# Designing an antibody against a winged helix-turn-helix domain

An arginine on a helix, ringed by aromatic side chains and a glycine of the antibody, marks this site on a winged helix-turn-helix domain-containing protein from Anaerolineae. The site also spans neighbouring strands and loops.

Target: MNNEQSHSATPLRLIDRDLYLNGSEQPIRLRPLETRLLTTLLRYSNQTVSRATLMREVWQTDFLDDTRTLDVHIHWLRQKIEEDPNRPRRLVTIKGVGYCLVLDGQRRKGNR

Starting antibody Fv: VH: EVQLVESGGGLVQPGGSLRLSCAASEFISSNDFMSWVRQAPGKGLEWVSVIYNNIIEAYADSVKGRFTISRDSSKNTLYLQMNSLRAEDTAVYYCARGVGGFSFAYWGQGTLVTVSS VL: DIQMTQPPSPLFASVGDRVTITCRASQSIGSFLAWYQQKPGKAPKLLIYKASTLQSGVPSRFSGSGSETEFTLTISSLQPDDFATYYCQQALDLPLTFGQGTKVEIK

Folding the sequences together gives this model.
């Protein structure tokens, strides 16, 4: 019997630009664009958000020729919110589509 | 249709406290942005605070540290706890709801808060 | 913080006039702009969101245009019900901010 039951998605609280993880009393200060990115991902939490949607809503652009700015900001956000940024468990890549922010450990089953 | 009804306004002395409530007539999803917006007599609209789910809170600089937004989904109610009130907090306080963002399609009728000696 | 500026009030107009109200943001907000109508003693009412999308139930004589830093609300043929104060609001970043309002009054 595996005792991994309780290590579901860790609580996040964002108060203004201060991010609190795991009930910590010491916040992580986000840059303005990181705050906008995280707020956007939170609005779609547990759902896959396409690269196009993220570029439109966070960068206000329909020009998708180069979306590496998104990838860089996802990387920076992972440095702040992941226990291991190289093995992300909160902010996951959905290959060929975009990204998903996983909050409560509930897996999306049967819904797209 | 969604209806929002604010209550809890009244006359209070400077330094006092007041708790505003906003009851919704229909279920409010945790995925809605709920906000307080105020309007001083004869003045424009001023955003006060917003809450989204259990996760996001934000406050105008003028109220930061004194006001606390919260919600009780079991009672379908939004709250604004106002402490250390000042004369400049005198306003009609509106409850507002934004579906999927910060454009507020639903508003209550407002409740008046007067902070005066 | 993003500041929103509207022209000085009041703006005088007659029934049937084409009325144009402008709004300027202190920095680019893309198309994340809302327009509200407010009458004395009443709550604001959402007219337009995302700069140009008409809210359900709002008469088609209302339209919005613009992007980035300059935005316009247009009433194509002013009706008696349209004498009110109009606010723009940026919906991009916290803290949210409103313009100071433009009151449309009878000429």
């Amino acid at each position: 019997m595996n005792n991994e039951q309780s290590h579901s998605a860790t609580p996040l609280r964002l108060i203004d630009r201060d991010l609190y993880l795991n009930g910590s009393e010491q916040p992580i200060r986000l840059r303005p664009l990181e705050t906008r990115l995280l707020t956007t991902l939170l609005r779609y939490s547990n759902q896959t958000v396409s690269r196009a949607t993220l570029m439109r809503e966070v960068w206000q652009t329909d020009f998708l020729d180069d979306t590496r700015t998104l990838d860089v900001h996802i990387h920076w956000l992972r440095q702040k919110i992941e226990e291991d940024p190289n093995r992300p468990r909160r902010l996951v890549t959905i290959k060929g589509v975009g990204y998903c922010l996983v909050l409560d450990g509930q897996r999306r089953k049967g819904n797209r | 249709e969604v209806q929002l009804v604010e209550s809890g306004g009244g006359l209070v002395q400077p330094g006092g406290s007041l708790r505003l409530s906003c009851a919704a007539s229909e279920f409010i999803s945790s995925n809605d942005f709920m906000s307080w917006v105020r309007q001083a007599p004869g003045k424009g609209l001023e955003w006060v605070s917003v809450i989204y789910n259990n996760i996001i809170e934000a406050y105008a600089d003028s109220v930061k540290g004194r006001f606390t937004i919260s919600r009780d989904s079991s009672k379908n109610t939004l709250y604004l706890q106002m402490n250390s009130l000042r004369a400049e907090d005198t306003a009609v306080y509106y409850c507002a709801r934004g579906v999927g963002g910060f454009s507020f399609a639903y508003w209550g009728q407002g409740t008046l808060v007067t902070v005066s000696s | 913080d993003i500041q929103m500026t509207q022209p000085p009030s009041p703006l005088f107009a007659s029934v049937g006039d084409r009325v144009t109200i402008t709004c300027r943001a202190s920095q680019s907000i893309g198309s994340f702009l809302a327009w509200y109508q407010q009458k004395p003693g009443k709550a604001p009412k959402l007219l337009i969101y995302k700069a140009s999308t008409l809210q359900s139930g709002v008469p088609s004589r209302f339209s919005g245009s613009g992007s980035e830093t300059e935005f316009t609300l247009t009433i194509s043929s002013l009706q008696p019900d349209d004498f009110a104060t109009y606010y723009c609001q940026q919906a991009l970043d916290l803290p949210l901010t409103f313009g100071q309002g433009t009151k449309v009054e009878i000429k």

All structures, and all judgments of whether binding rises, falls or holds, are computed rather than measured. H: and L: mark the antibody's heavy and light chains, numbered sequentially along each; unprefixed residues belong to the target. Each round modifies the incumbent, the best design so far.

## Round 1

Q: What do H:F33Q, H:Y52D, H:E57M and L:L92E do together?

A: The modelled interface deteriorates sharply, leaving no reliable pose. In the incumbent, H:Phe33 lies against Arg43, H:Tyr52 against Leu42 and Arg43, and L:Leu92 against Arg36 and Gln60, while H:Glu57 forms a salt bridge with Arg13. With all four changed, none can be singled out.

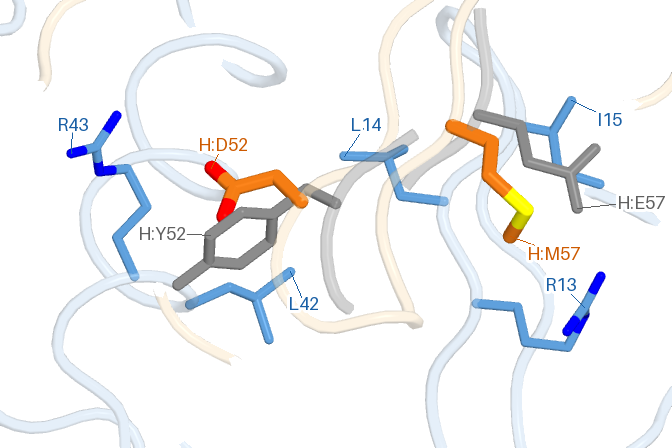
H:E57M and H:Y52D near Arg13, Leu14, Ile15, Leu42 and Arg43, with old side chains gray, new ones orange and target residues blue. Throughout, dashed lines are the polar contacts of just the one model drawn; the discussion ignores those that don't recur across predictions.

## Round 2

Q: How does the design respond to H:I55L and H:G100L?

A: The pair is predicted to be harmless, though no gain, so the incumbent stays. In CDR-H2, H:Leu55 keeps the backbone hydrogen bond with Leu14 and the Leu42 contact, trading Leu12 for Leu103. H:Leu100 preserves the backbone bond to Arg43, while framework H:Lys64 loses its salt bridge with Asp16.

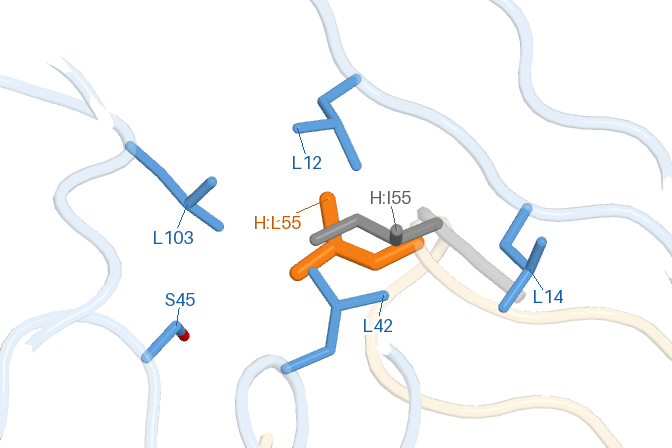
H:I55L amid Leu12, Leu14, Leu42 and Leu103.

## Round 3

Q: What follows from H:Y52L, H:N54D, H:G100S and L:L92F?

A: The variant underperforms in silico. H:Leu52 and L:Phe92 keep their packing partners, and H:Asp54 stays peripheral. Hydrogen bonds vanish from H:52 to the Leu42 and Arg43 backbone, and from H:100 to Arg43. A looser hold on this helix may contribute.

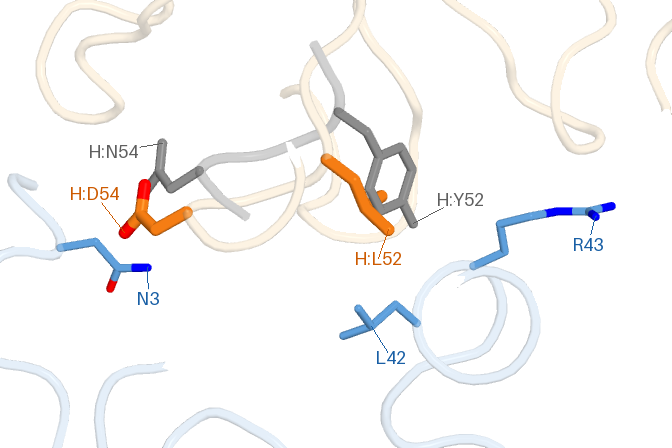
H:Y52L and H:N54D with Leu42 and Arg43.

## Round 4

Q: What is the effect of H:I55P?

A: A large predicted loss, with no dependable pose. H:Ile55 touches Leu12 and Leu42 and pairs its backbone with the strand at Leu14. Proline lacks an amide hydrogen and restricts backbone shape, which probably disrupts that pairing.

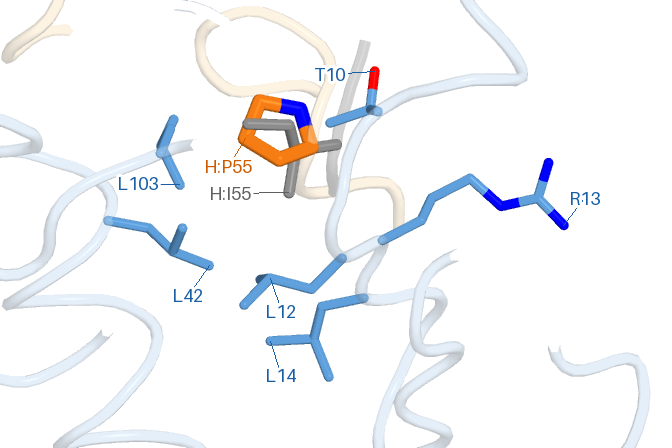
H:I55P near Leu12, Leu14 and Leu42.

## Round 5

Q: How do H:I56A and H:E57I fare?

A: By the model, this variant is far less likely to bind, and its placement is uncertain. Alanine shortens a side chain that rests on Thr39 and Leu42, while isoleucine removes the charge that pairs with Arg13. Either could matter.

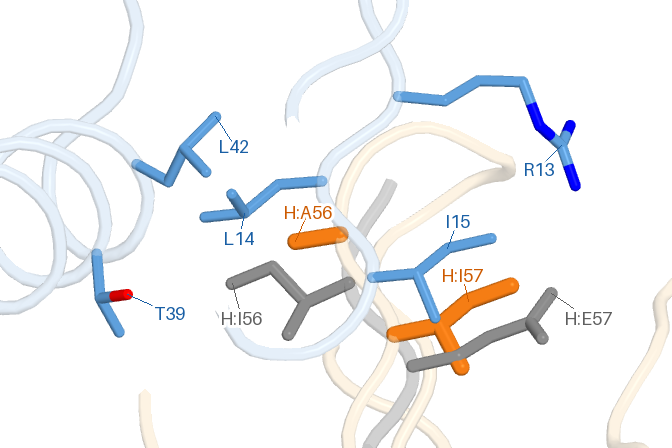
H:E57I and H:I56A near Arg13, Ile15, Thr39 and Leu42.

## Round 6

Q: What happens with H:E57R?

A: It is predicted to be harmful. The backbone bonds with Leu14 and Asp16 survive, but the salt bridge gives way to a positive charge beside Arg13, a likely source of repulsion. H:Tyr59 takes over contact with Ile15, while H:Tyr52 loses its packing against Leu42 and H:Ile55 loses Leu12.

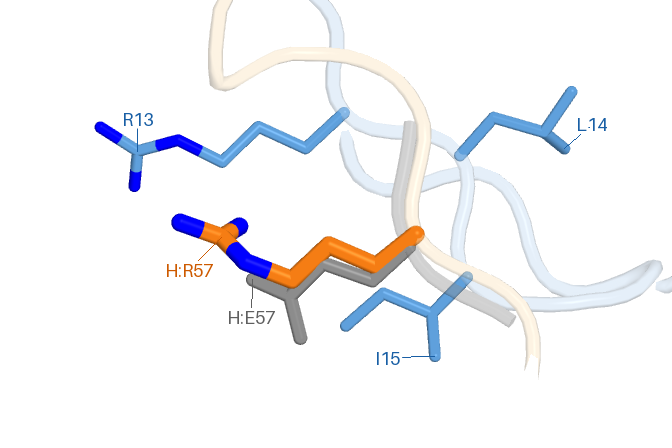
H:E57R beside Arg13, Leu14 and Ile15.

## Round 7

Q: What comes of H:Y52F with H:G98E?

A: The modelled interface improves, making this the incumbent. H:Phe52 still covers Leu42 and Arg43, so tyrosine's hydrogen bonding appears dispensable here. H:Glu98, in CDR-H3, only brushes Arg43 but brings a complementary charge. The credit cannot be divided.

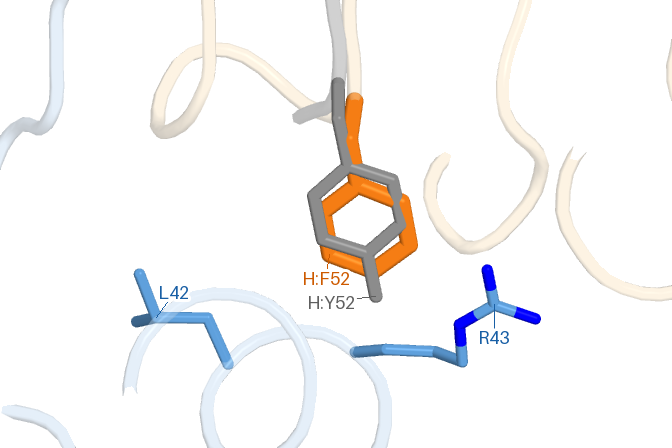
H:Y52F against Leu42 and Arg43.

## Round 8

Q: How does H:E57L compare?

A: It underperforms badly in silico and yields no trustworthy pose. Leucine cannot form the salt bridge with Arg13, and every departure from H:Glu57 so far suggests that the acid matters. The contacts do not explain why arginine retains a pose and leucine does not.

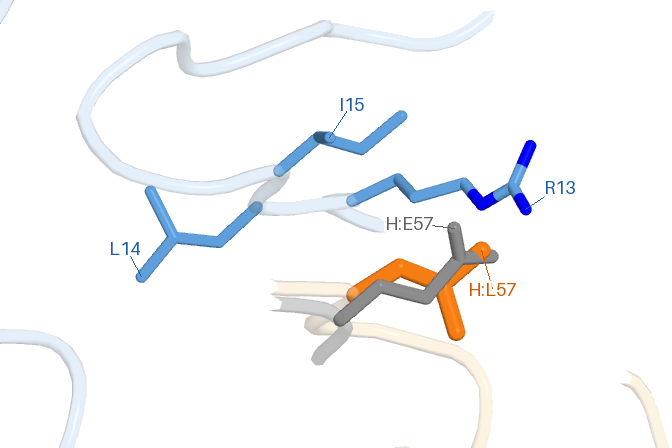
H:E57L, laid onto the earlier design's pose, near Arg13, Leu14 and Ile15.

## Round 9

Q: What does H:I55G do?

A: The predicted loss is severe, and the pose becomes unreliable. Glycine can still make backbone hydrogen bonds, but it offers Leu42 no side chain and may loosen the loop. Given leucine's tolerance in round 2, this position seems to need hydrophobic bulk as well as backbone pairing.

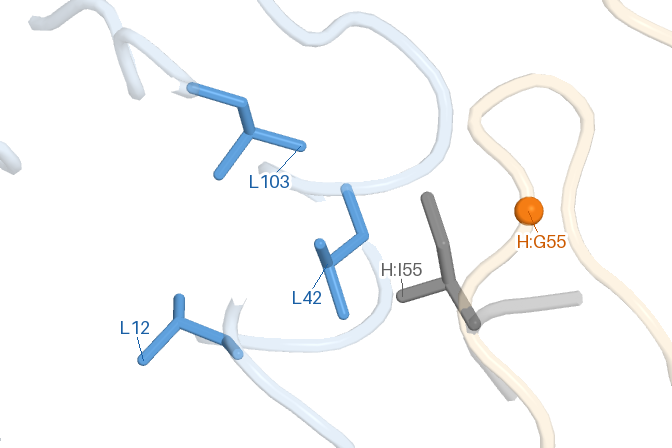
H:I55G near Leu12, Leu42 and Leu103.

## Round 10

Q: Where do H:F52T and H:Y59H leave the design?

A: The modelled interface deteriorates greatly. H:His59 retains the backbone bond to Asp16, but H:Thr52 makes no lasting target contact. Uncovering Leu42 and Arg43 is the likelier cause, although neither replacement is tested alone.

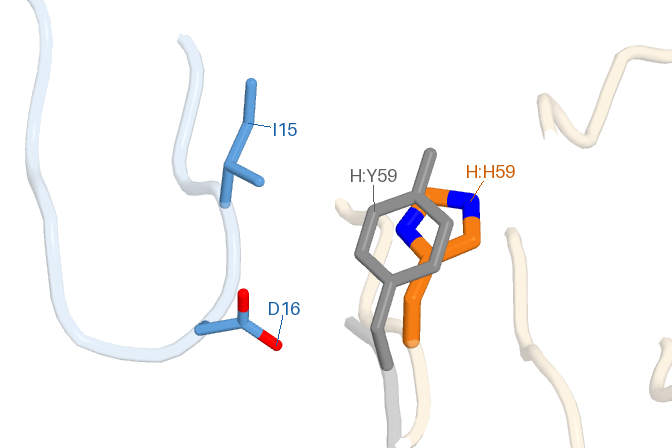
H:Y59H beside Ile15 and Asp16.

## Round 11

Q: What results from H:F33L, H:F52Y, H:I55R and L:G30E?

A: They are predicted to be very harmful, with no credible pose. H:33 loses the ring that meets Arg43, and H:55 brings a charge to hydrophobic Leu42. Both are plausible causes, since H:Tyr52 holds a pose in earlier designs and L:Gly30 only grazes Gln60.

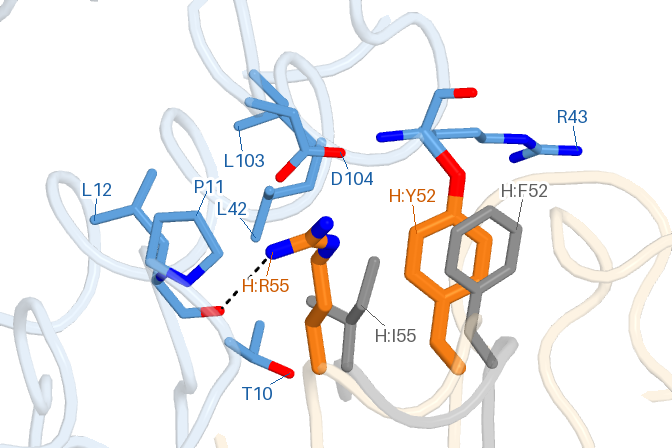
H:I55R and H:F52Y near Leu12, Leu42, Arg43 and Leu103.

## Round 12

Q: How do H:F33W, H:N54F, H:A58T and L:I29L perform?

A: The variant is much less likely to bind, by the model, and finds no convincing placement. Of the four original residues, only H:Phe33 makes substantial contact, with Arg43. Tryptophan may crowd that spot, or the other replacements may distort their loops.

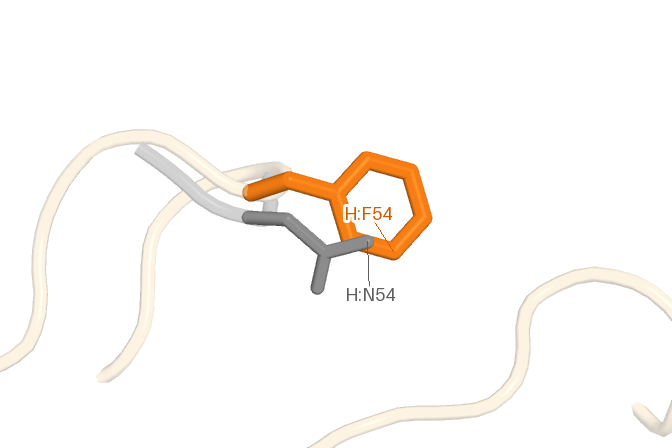
H:N54F, laid onto the earlier design's pose, with no target residue close enough to draw.

## Round 13

Q: What is the consequence of L:F32Q?

A: It outperforms the incumbent in silico and replaces it. In CDR-L1, L:Phe32 lies against the target's Arg56, Glu57 and Gln60, whereas L:Gln32 only skims Gln60, and the pose shifts. Reduced contact does not itself explain a gain; perhaps a flexible polar residue suits this polar patch and lets the antibody settle.

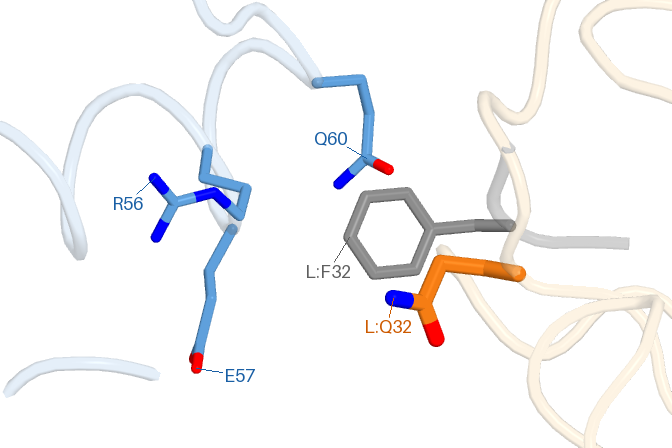
L:F32Q near the target's Arg56, Glu57 and Gln60.

## Round 14

Q: What do H:N54G, H:G101N, L:S31F and L:L94F bring?

A: A predicted gain, and all four are carried forward. Their own contacts stay the same: H:Gly54 keeps a backbone bond to Arg13, and the others touch the target lightly or not steadily. Elsewhere, H:Phe33 gains Thr39, and salt bridges form from H:Lys64 to Asp16 and from H:Glu98 to Arg43. The benefit therefore looks indirect and cannot be assigned to one replacement.

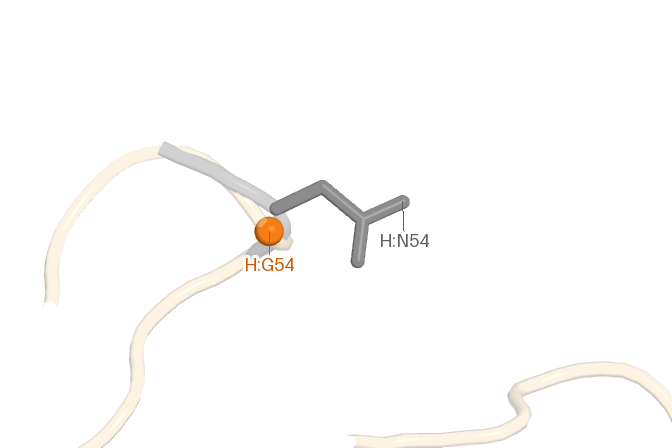
H:N54G, with no target residue close enough to draw.

## Round 15

Q: How does H:F33D with L:Q32Y turn out?

A: The modelled interface deteriorates drastically, with no secure pose. Aspartate could attract Arg43 but cannot reproduce the ring's packing there and on Thr39. Tyrosine returns an aromatic to L:32, where glutamine now rests on Gln60. Both may contribute.

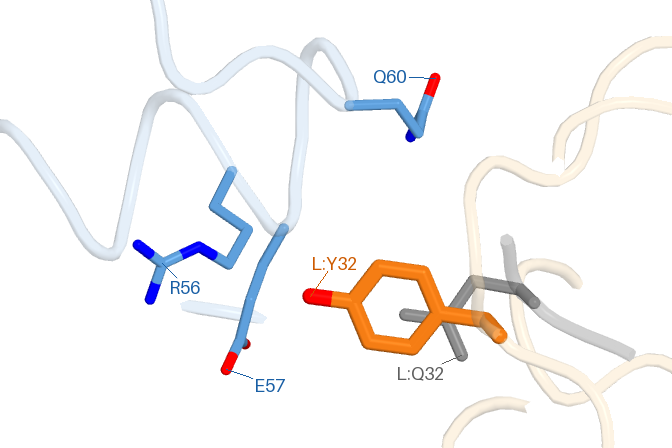
L:Q32Y near the target's Arg56, Glu57 and Gln60.

## Round 16

Q: What does L:L92H change?

A: It is predicted to be strongly harmful. In CDR-L3, L:His92 still lies against Arg36 and adds hydrogen bonds to it, while H:Phe102 gains Thr39, but the Gln60 contact disappears. Leucine's nonpolar fit across Arg36 and Gln60 may be worth more than those bonds, though the contacts hardly explain so large a drop.

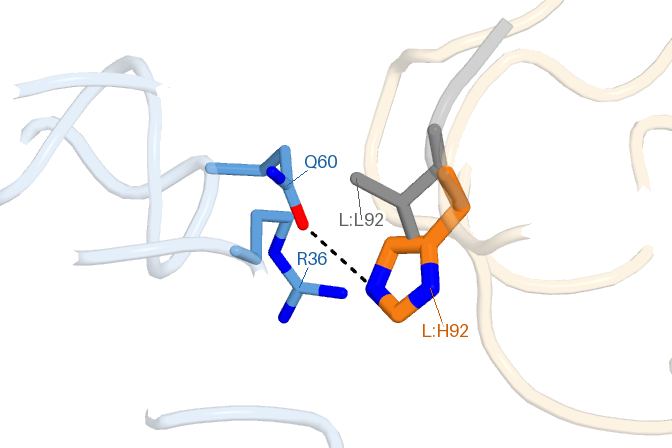
L:L92H with Arg36 and Gln60.

## Round 17

Q: What is the outcome of H:Y59D, H:F102L, L:I29L and L:G30S?

A: The variant underperforms heavily in silico, without a reliable pose. H:Tyr59 covers Ile15 and bonds through its backbone to Asp16; aspartate removes the ring and may repel Asp16. The other three positions make only glancing contacts, but cannot be excluded.

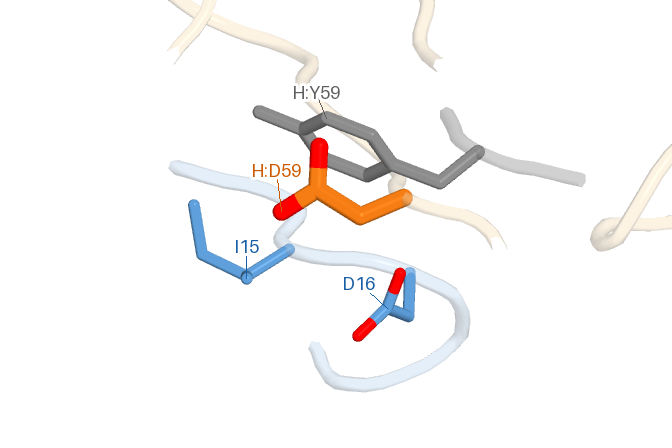
H:Y59D beside Ile15 and Asp16.

## The resulting design

The best design comes from round 14 and carries H:Y52F, H:N54G, H:G98E, H:G101N, L:S31F, L:F32Q and L:L94F. It far outperforms the start in silico, with a confidently modelled interface.

Final Fv: VH: EVQLVESGGGLVQPGGSLRLSCAASEFISSNDFMSWVRQAPGKGLEWVSVIFNGIIEAYADSVKGRFTISRDSSKNTLYLQMNSLRAEDTAVYYCAREVGNFSFAYWGQGTLVTVSS VL: DIQMTQPPSPLFASVGDRVTITCRASQSIGFQLAWYQQKPGKAPKLLIYKASTLQSGVPSRFSGSGSETEFTLTISSLQPDDFATYYCQQALDFPLTFGQGTKVEIK

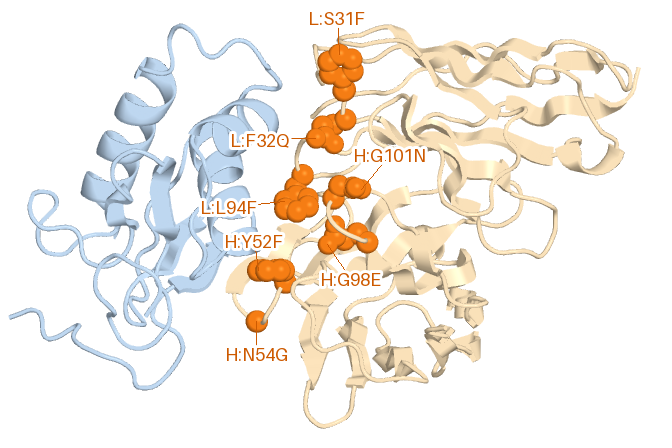
The final complex, with the target pale blue, the antibody pale orange and side chains that differ from the start as orange spheres.

## What this target wants

The predictions favor a CDR-H2 whose backbone pairs with Leu14 and Asp16, with a branched hydrophobic residue at H:55 against Leu42 and glutamate at H:57 facing Arg13. The best design also keeps H:Ile56 against Leu14, Thr39 and Leu42, and H:Tyr59 over Ile15.

Around Arg43, they favor phenylalanines at H:33 and H:52 with an acid at H:98, although these preferences rest on combined replacements. Salt bridges from H:Lys64 to Asp16 and from L:Asp93 to Arg36 flank the site. Near Gln60, glutamine is preferred to phenylalanine at L:32, and leucine to histidine at L:92.

The clearest things to avoid, by the model, are proline or glycine at H:55, a positive or hydrophobic residue at H:57, and trading the packing at L:92 for hydrogen bonds. Small polar residues at H:33 or H:52 also appear only in designs with large predicted losses.